Scientist: The target is PurS, a subunit of phosphoribosylformylglycinamidine synthase from Verrucomicrobiota: MKAKVIVLPKQSVLDPQGVAVRDAIHHHGLPAVKAARVGKFIELELDGSQTEAQLHEVCRDLLSNPVIEDYKLVVEG

The starting binder is an antibody Fv: VH: QVQLLESGAELARPGASVKLSCKASGYDFARYFTQWVRQRPGQGLEWIGAILALQDIIRYSQKFKGKATLTADTSSSTASMQLSSLASEDSAVYYCARESKALDYWGQGTSVTVSS VL: DIQMTQSPSSLSASLGGKVTITCKANQDIYNHLAWYQHKPGKGPRLLIYYASSLHSGISSRFSGSGSGRDYSFSISNLEPEDAATYYCLQTQNLPYTFGGGTKLEIK

Structure prediction before any mutation:
Amino acid sequence: MKAKVIVLPKQSVLDPQGVAVRDAIHHHGLPAVKAARVGKFIELELDGSQTEAQLHEVCRDLLSNPVIEDYKLVVEG
Amino acid sequence: QVQLLESGAELARPGASVKLSCKASGYDFARYFTQWVRQRPGQGLEWIGAILALQDIIRYSQKFKGKATLTADTSSSTASMQLSSLASEDSAVYYCARESKALDYWGQGTSVTVSS
Amino acid sequence: DIQMTQSPSSLSASLGGKVTITCKANQDIYNHLAWYQHKPGKGPRLLIYYASSLHSGISSRFSGSGSGRDYSFSISNLEPEDAATYYCLQTQNLPYTFGGGTKLEIK
Repeated sequence: MKAKVIVLPKQSVLDPQGVAVRDAIHHHGLPAVKAARVGKFIELELDGSQTEAQLHEVCRDLLSNPVIEDYKLVVEG
Repeated sequence: QVQLLESGAELARPGASVKLSCKASGYDFARYFTQWVRQRPGQGLEWIGAILALQDIIRYSQKFKGKATLTADTSSSTASMQLSSLASEDSAVYYCARESKALDYWGQGTSVTVSS
Repeated sequence: DIQMTQSPSSLSASLGGKVTITCKANQDIYNHLAWYQHKPGKGPRLLIYYASSLHSGISSRFSGSGSGRDYSFSISNLEPEDAATYYCLQTQNLPYTFGGGTKLEIK
């Protein structure tokens, strides 16, 4: 049983890595790409004793900074 | 500082609908589940459903599917529950609660009375 | 659905005494159990979460224990304000389910 967590900078927050990636994509030949955002992908292995609410708590309180980041949690299995 | 303020008492006729609101303050509303619980007169507590605005997650007790509709408005930090096709058995006190490690903060309750 | 059997349904106790309330689940709930105090006209108050953890601001007169399917809740040194109805809640599986409640009277 797995959980997948995507953590990205909020759209309103400066993301220097995303700007650098966008600029690199422009130089590679796609100048119309408006933005890029660089974040984290975290995969968790679960044993079934964890709850959806606990996983959201971990994402909210540990795996992301809610001031500057958003997260998305998907539980598979 | 964490607070949940529920809307005022409702008096309704059979077959009508009501919309209950739960205004959150003191925390990042969109990132916590808001839970809904009711208590019918002389009965215990009963879970209705939950909503997480951040991911548009909605969960219902099977008993309340078709009866309750949960929504959330992040701009006003307000969770809402609509109860449709009201009947006398829907008369109860309805609570909202925030879920963190548990249902740790609760509203004061909204009384709904359905009378013929 | 997980069924929670709470016992007793009511009890009466003296000031300064101790009471114990139990909840039994029909399957393992992995300590995903909380205890609430409920007084008329107010929202429920969280006392204990995760079976044994005391919620912030709650007196250490309240305690919880147990594991698996069997959970207990105790109030020591009873005070008049402890008169209330107490509920357990399991949050391991949807739907969340409450115990039937225990009405505590202080004599």

Where do they meet?

Colleague: Along a target helix bearing Glu52, His56, Glu57 and Arg60, the strand from Asp70 to Leu73, and the loop around Ser49. Numbering runs sequentially along each chain, and residues without VH or VL are the target's. Structures and binding effects alike are predictions and may be mistaken.

Scientist: Taking the starting design as the template, what about asparagine in place of VH Arg59, lysine in place of VH Ser100, phenylalanine in place of VL Tyr30 and arginine in place of VL Tyr50?

Colleague: Predicted binding is much weaker, with no reliable placement. VH Arg59 forms a salt bridge with Glu52 that neutral asparagine cannot keep, and the lysine may sit uncomfortably near Arg60. The four effects can't be separated.

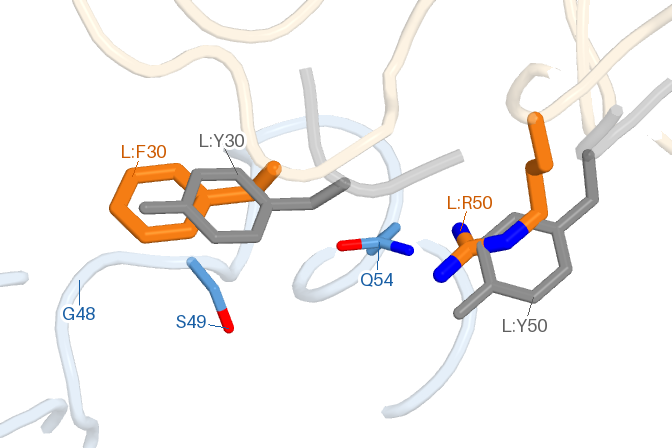
Phenylalanine at VL 30 and arginine at VL 50 near Gly48, Ser49 and Gln54, with old side chains gray, new ones orange and target residues blue. In every panel, a dashed line is a polar contact in that particular model; the description keeps to bonds found in a majority of the models.

Scientist: And those same VL swaps with methionine in place of VH Tyr32 and threonine in place of VH Gln55?

Colleague: That is predicted to be severely harmful, and the docking is uncertain. VH Tyr32 hydrogen-bonds to Arg60, and VH Gln55 to the Leu73 backbone. Methionine lacks the hydroxyl and threonine the reach, though the shared VL swaps could explain both rounds.

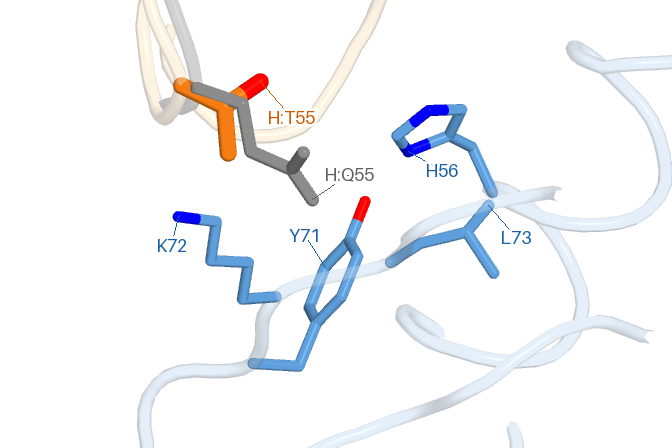
Threonine at VH 55, overlaid on the template's pose, near His56, Tyr71, Lys72 and Leu73.

Scientist: Next comes threonine in place of VH Arg31, glutamine in place of VH Leu54, arginine in place of VH Lys101 and lysine in place of VL Gln92.

Colleague: This is a better predicted binder and becomes the template. VH Thr31 keeps the backbone hydrogen bond to Arg60, giving up a salt bridge with Asp70 but escaping the like charge of Lys10. VL Lys92 reaches Ser49 and bonds to the Gly48 backbone, while VH Arg101 preserves a salt bridge with Glu57. VH Gln54 only grazes Tyr71, and VH Gln55 settles against that ring and bonds to its backbone. Less repulsion and a new loop contact may outweigh the losses.

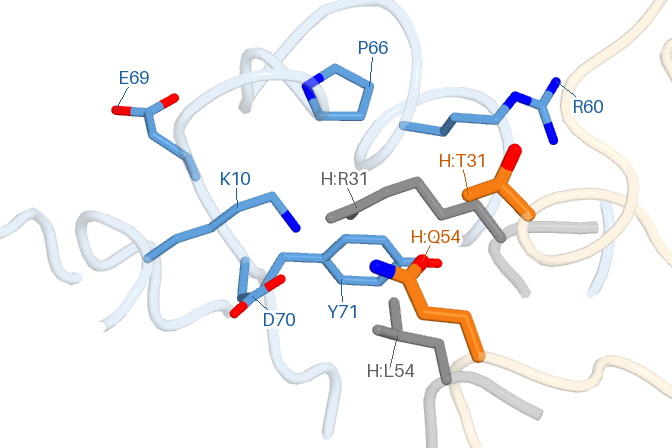
Threonine at VH 31 and glutamine at VH 54, with Lys10, Arg60, Pro66, Glu69, Asp70 and Tyr71.

Scientist: What of lysine in place of VH Arg59 and tyrosine in place of VL His32?

Colleague: The pair is predicted to be strongly deleterious, leaving no trustworthy complex. Lysine retains the charge but may not reach Glu52 as arginine does. Tyrosine is bulkier than the histidine, which rests against Thr51 and Gln54. Either could be responsible.

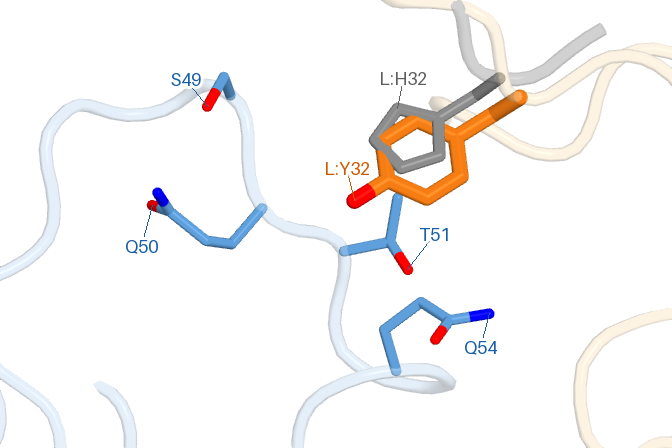
Tyrosine at VL 32 beside Ser49, Gln50, Thr51 and Gln54.

Scientist: Leucine in place of VH Tyr32, with tryptophan in place of VL Tyr30?

Colleague: It is predicted to bind more weakly. Leucine still meets Arg60 and tryptophan still meets Ser49, so the contacts don't explain it. Possibly a flat ring suits arginine's flat, charged tip better.

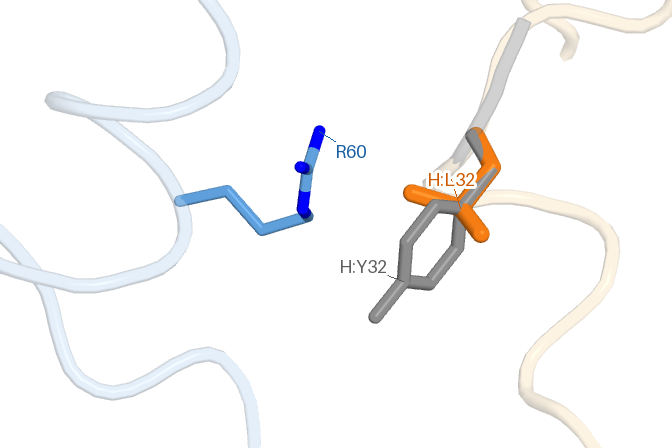
Leucine at VH 32 beside Arg60.

Scientist: How about valine in place of VH Phe33 and arginine in place of VL Tyr96?

Colleague: A far poorer predicted binder, with no dependable pose. VH Phe33 lies against Glu52 and His56, and valine would cover less of the helix. The arginine also brings a charge where tyrosine just brushes Ala53.

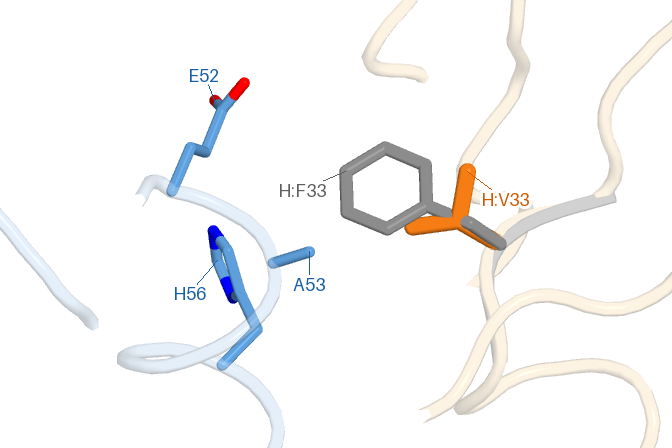
Valine at VH 33, overlaid on the template's pose, near Glu52, Ala53 and His56.

Scientist: Suppose we take alanine in place of VH Leu52 and tyrosine in place of VH Gln55.

Colleague: Predicted binding is far weaker, and the arrangement is unresolved. Both original residues touch His56. Alanine probably leaves a gap, while a rigid ring may not reproduce glutamine's bond to the Tyr71 backbone.

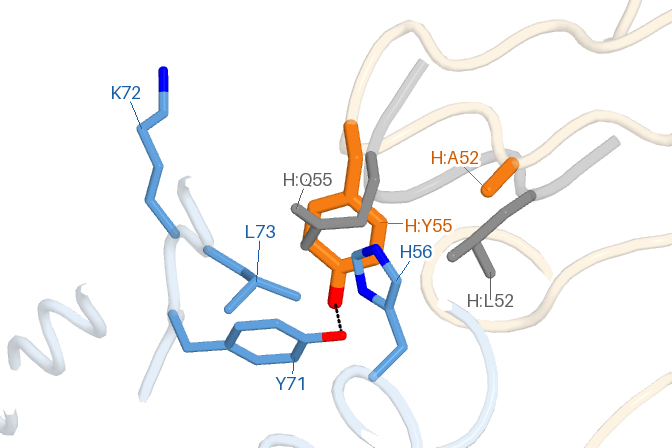
Tyrosine at VH 55 and alanine at VH 52, with His56, Tyr71, Lys72 and Leu73.

Scientist: And asparagine in place of VH Tyr32, plus tyrosine in place of VH Phe33?

Colleague: That is predicted to be deleterious. Asparagine gains a hydrogen bond to Arg60, while the ring at VH 33 stays on His56 and trades Glu52 for Ala53. The new bond may not repay the ring lost at VH 32, or the added hydroxyl may fit poorly.

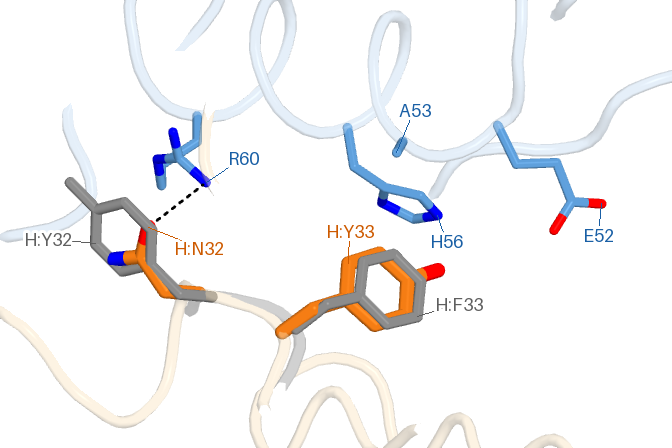
Tyrosine at VH 33 and asparagine at VH 32, with Glu52, Ala53, His56 and Arg60.

Scientist: What about aspartate in place of VH Ser100, together with tyrosine in place of VL His32?

Colleague: This round is predicted to be beneficial, and both swaps enter the template. Serine hardly engages the target, whereas VH Asp100 forms a salt bridge with Arg60, despite acidic Glu57 and Asp61 nearby. VH Arg101 exchanges its salt bridge with Glu57 for a backbone hydrogen bond. VL Tyr32 keeps histidine's contacts, including a bond to the Ser49 backbone. Its acceptance here suggests that lysine at VH 59 was the trouble in their earlier pairing.

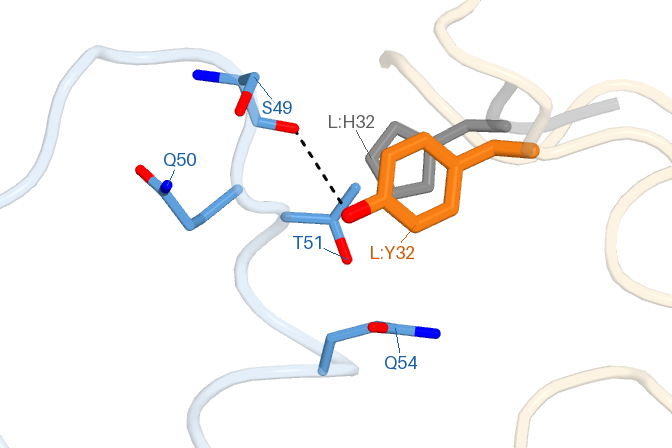
Tyrosine at VL 32 with Ser49, Gln50, Thr51 and Gln54.

Scientist: Then glutamine in place of VH Thr31 and leucine in place of VH Arg101?

Colleague: It is predicted to bind much more weakly, without a credible pose. Both positions bond through their backbones, to Arg60 and Glu57 respectively, so side-chain effects may be indirect. Leucine does remove a positive charge beside several acids.

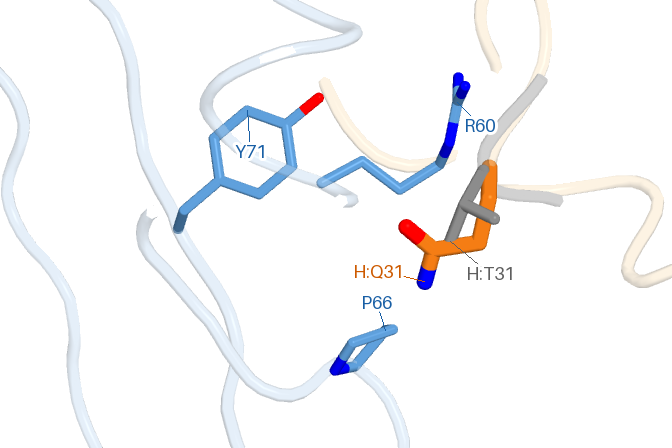
Glutamine at VH 31 near Arg60, Pro66 and Tyr71.

Scientist: Aspartate in place of VH Thr31, and asparagine in place of VH Ile57?

Colleague: Those are predicted to be very harmful. Aspartate touches Arg60 but loses the backbone bond and forms no salt bridge. Asparagine bonds to Glu52, abandoning isoleucine's contact with His56, and VL Tyr32 loses its bond to Ser49. One new polar contact seems poor compensation.

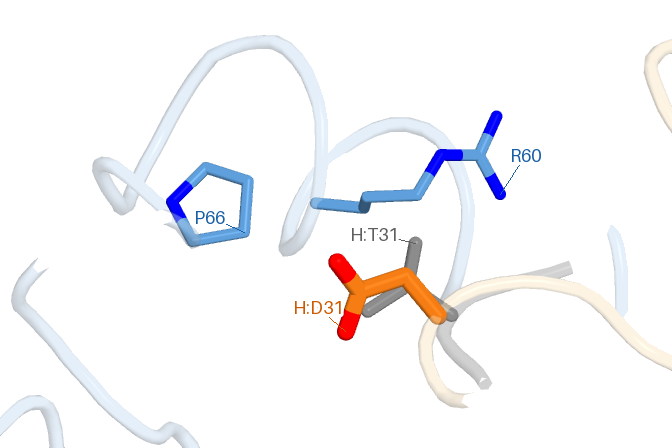
Aspartate at VH 31 near Arg60 and Pro66.

Scientist: Consider glutamate in place of VH Thr31, arginine in place of VH Glu99, asparagine in place of VH Asp100 and leucine in place of VL Lys92.

Colleague: Predicted binding is much weaker, and no convincing complex emerges. Arginine might relieve the repulsion between VH Glu99 and Glu57, but asparagine cannot form the salt bridge with Arg60, and leucine lacks lysine's amine for bonding to the loop. No single swap can be blamed.

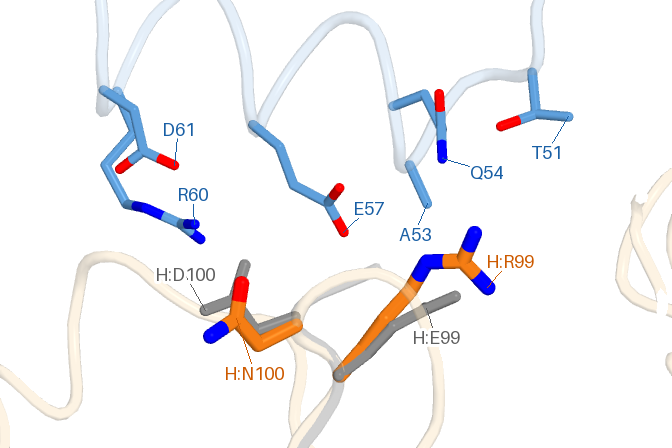
Arginine at VH 99 and asparagine at VH 100, overlaid on the template's pose, with Thr51, Ala53, Gln54, Glu57, Arg60 and Asp61.

Scientist: How about phenylalanine in place of VH Tyr32 and threonine in place of VL Tyr32?

Colleague: This is predicted to bind more tightly and becomes the template. Phenylalanine keeps a ring against Arg60, so the hydroxyl appears dispensable. Threonine loses the Ser49 bond and only skims Thr51 and Gln54. The contacts don't account for the gain.

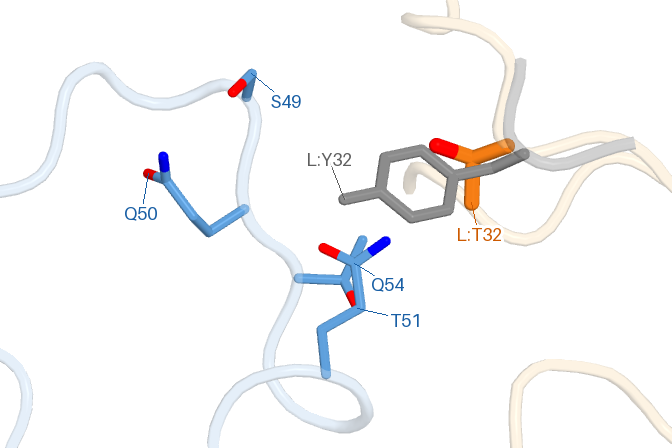
Threonine at VL 32 near Ser49, Gln50, Thr51 and Gln54.

Scientist: And alanine in place of VH Phe33, lysine in place of VH Arg101, isoleucine in place of VL Thr91 and aspartate in place of VL Lys92?

Colleague: That is a much poorer predicted binder, whose position is uncertain. Alanine removes the ring covering Glu52, Ala53 and His56, and aspartate cannot donate a side-chain hydrogen bond to the Gly48 backbone. Both are plausible causes, though the other swaps may contribute.

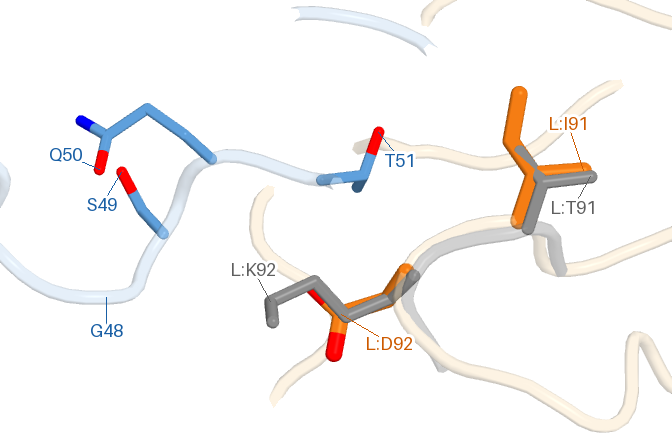
Aspartate at VL 92 and isoleucine at VL 91, overlaid on the template's pose, with Gly48, Ser49, Gln50 and Thr51.

Scientist: What about tyrosine in place of VH Phe32 and glutamate in place of VL Leu94?

Colleague: The combination is predicted to be highly deleterious, with no settled pose. Earlier templates accommodate that tyrosine beside Arg60, so suspicion falls on glutamate. VL Leu94 has no lasting target contact, but an added acid may be unwelcome facing this largely acidic helix.

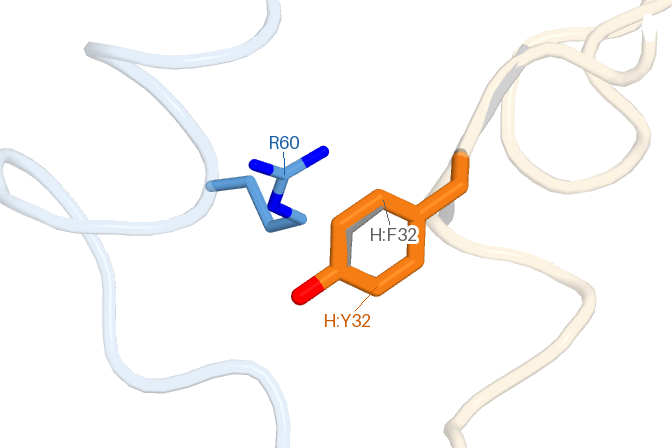
Tyrosine at VH 32, overlaid on the template's pose, beside Arg60.

Scientist: Which design comes out best?

Colleague: The one carrying VH Thr31, Phe32, Gln54, Asp100 and Arg101, with VL Thr32 and Lys92. Its predicted binding is much stronger than the starting design's, and its interface is confidently modelled. Its sequence is: VH: QVQLLESGAELARPGASVKLSCKASGYDFATFFTQWVRQRPGQGLEWIGAILAQQDIIRYSQKFKGKATLTADTSSSTASMQLSSLASEDSAVYYCAREDRALDYWGQGTSVTVSS VL: DIQMTQSPSSLSASLGGKVTITCKANQDIYNTLAWYQHKPGKGPRLLIYYASSLHSGISSRFSGSGSGRDYSFSISNLEPEDAATYYCLQTKNLPYTFGGGTKLEIK

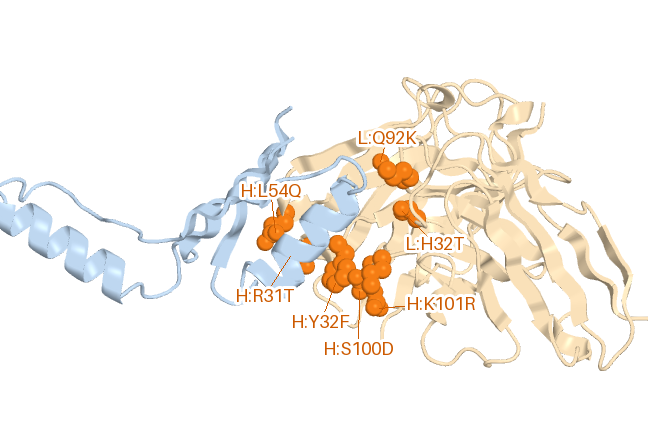
The final complex, with the target pale blue, the binder pale orange and side chains that differ from the start as orange spheres.

Scientist: So what does this target want?

Colleague: The predictions favor surrounding Arg60 with threonine at VH 31, an aromatic ring at VH 32 and aspartate at VH 100. They favor covering His56 with hydrophobic VH Phe33, Leu52 and Ile57, with VH Gln55 bonding to the Tyr71 backbone. Arginine suits VH 59 opposite Glu52 and VH 101 beside Glu57. At the Gly48 and Ser49 loop, they favor VL Tyr30 and Lys92, while VL 32 can be small.

They disfavor shrinking the side chains around His56, acids at VH 31 or VL 94, and giving up the salt bridges to Glu52 and Arg60. Since every round combines swaps, each preference remains an inference.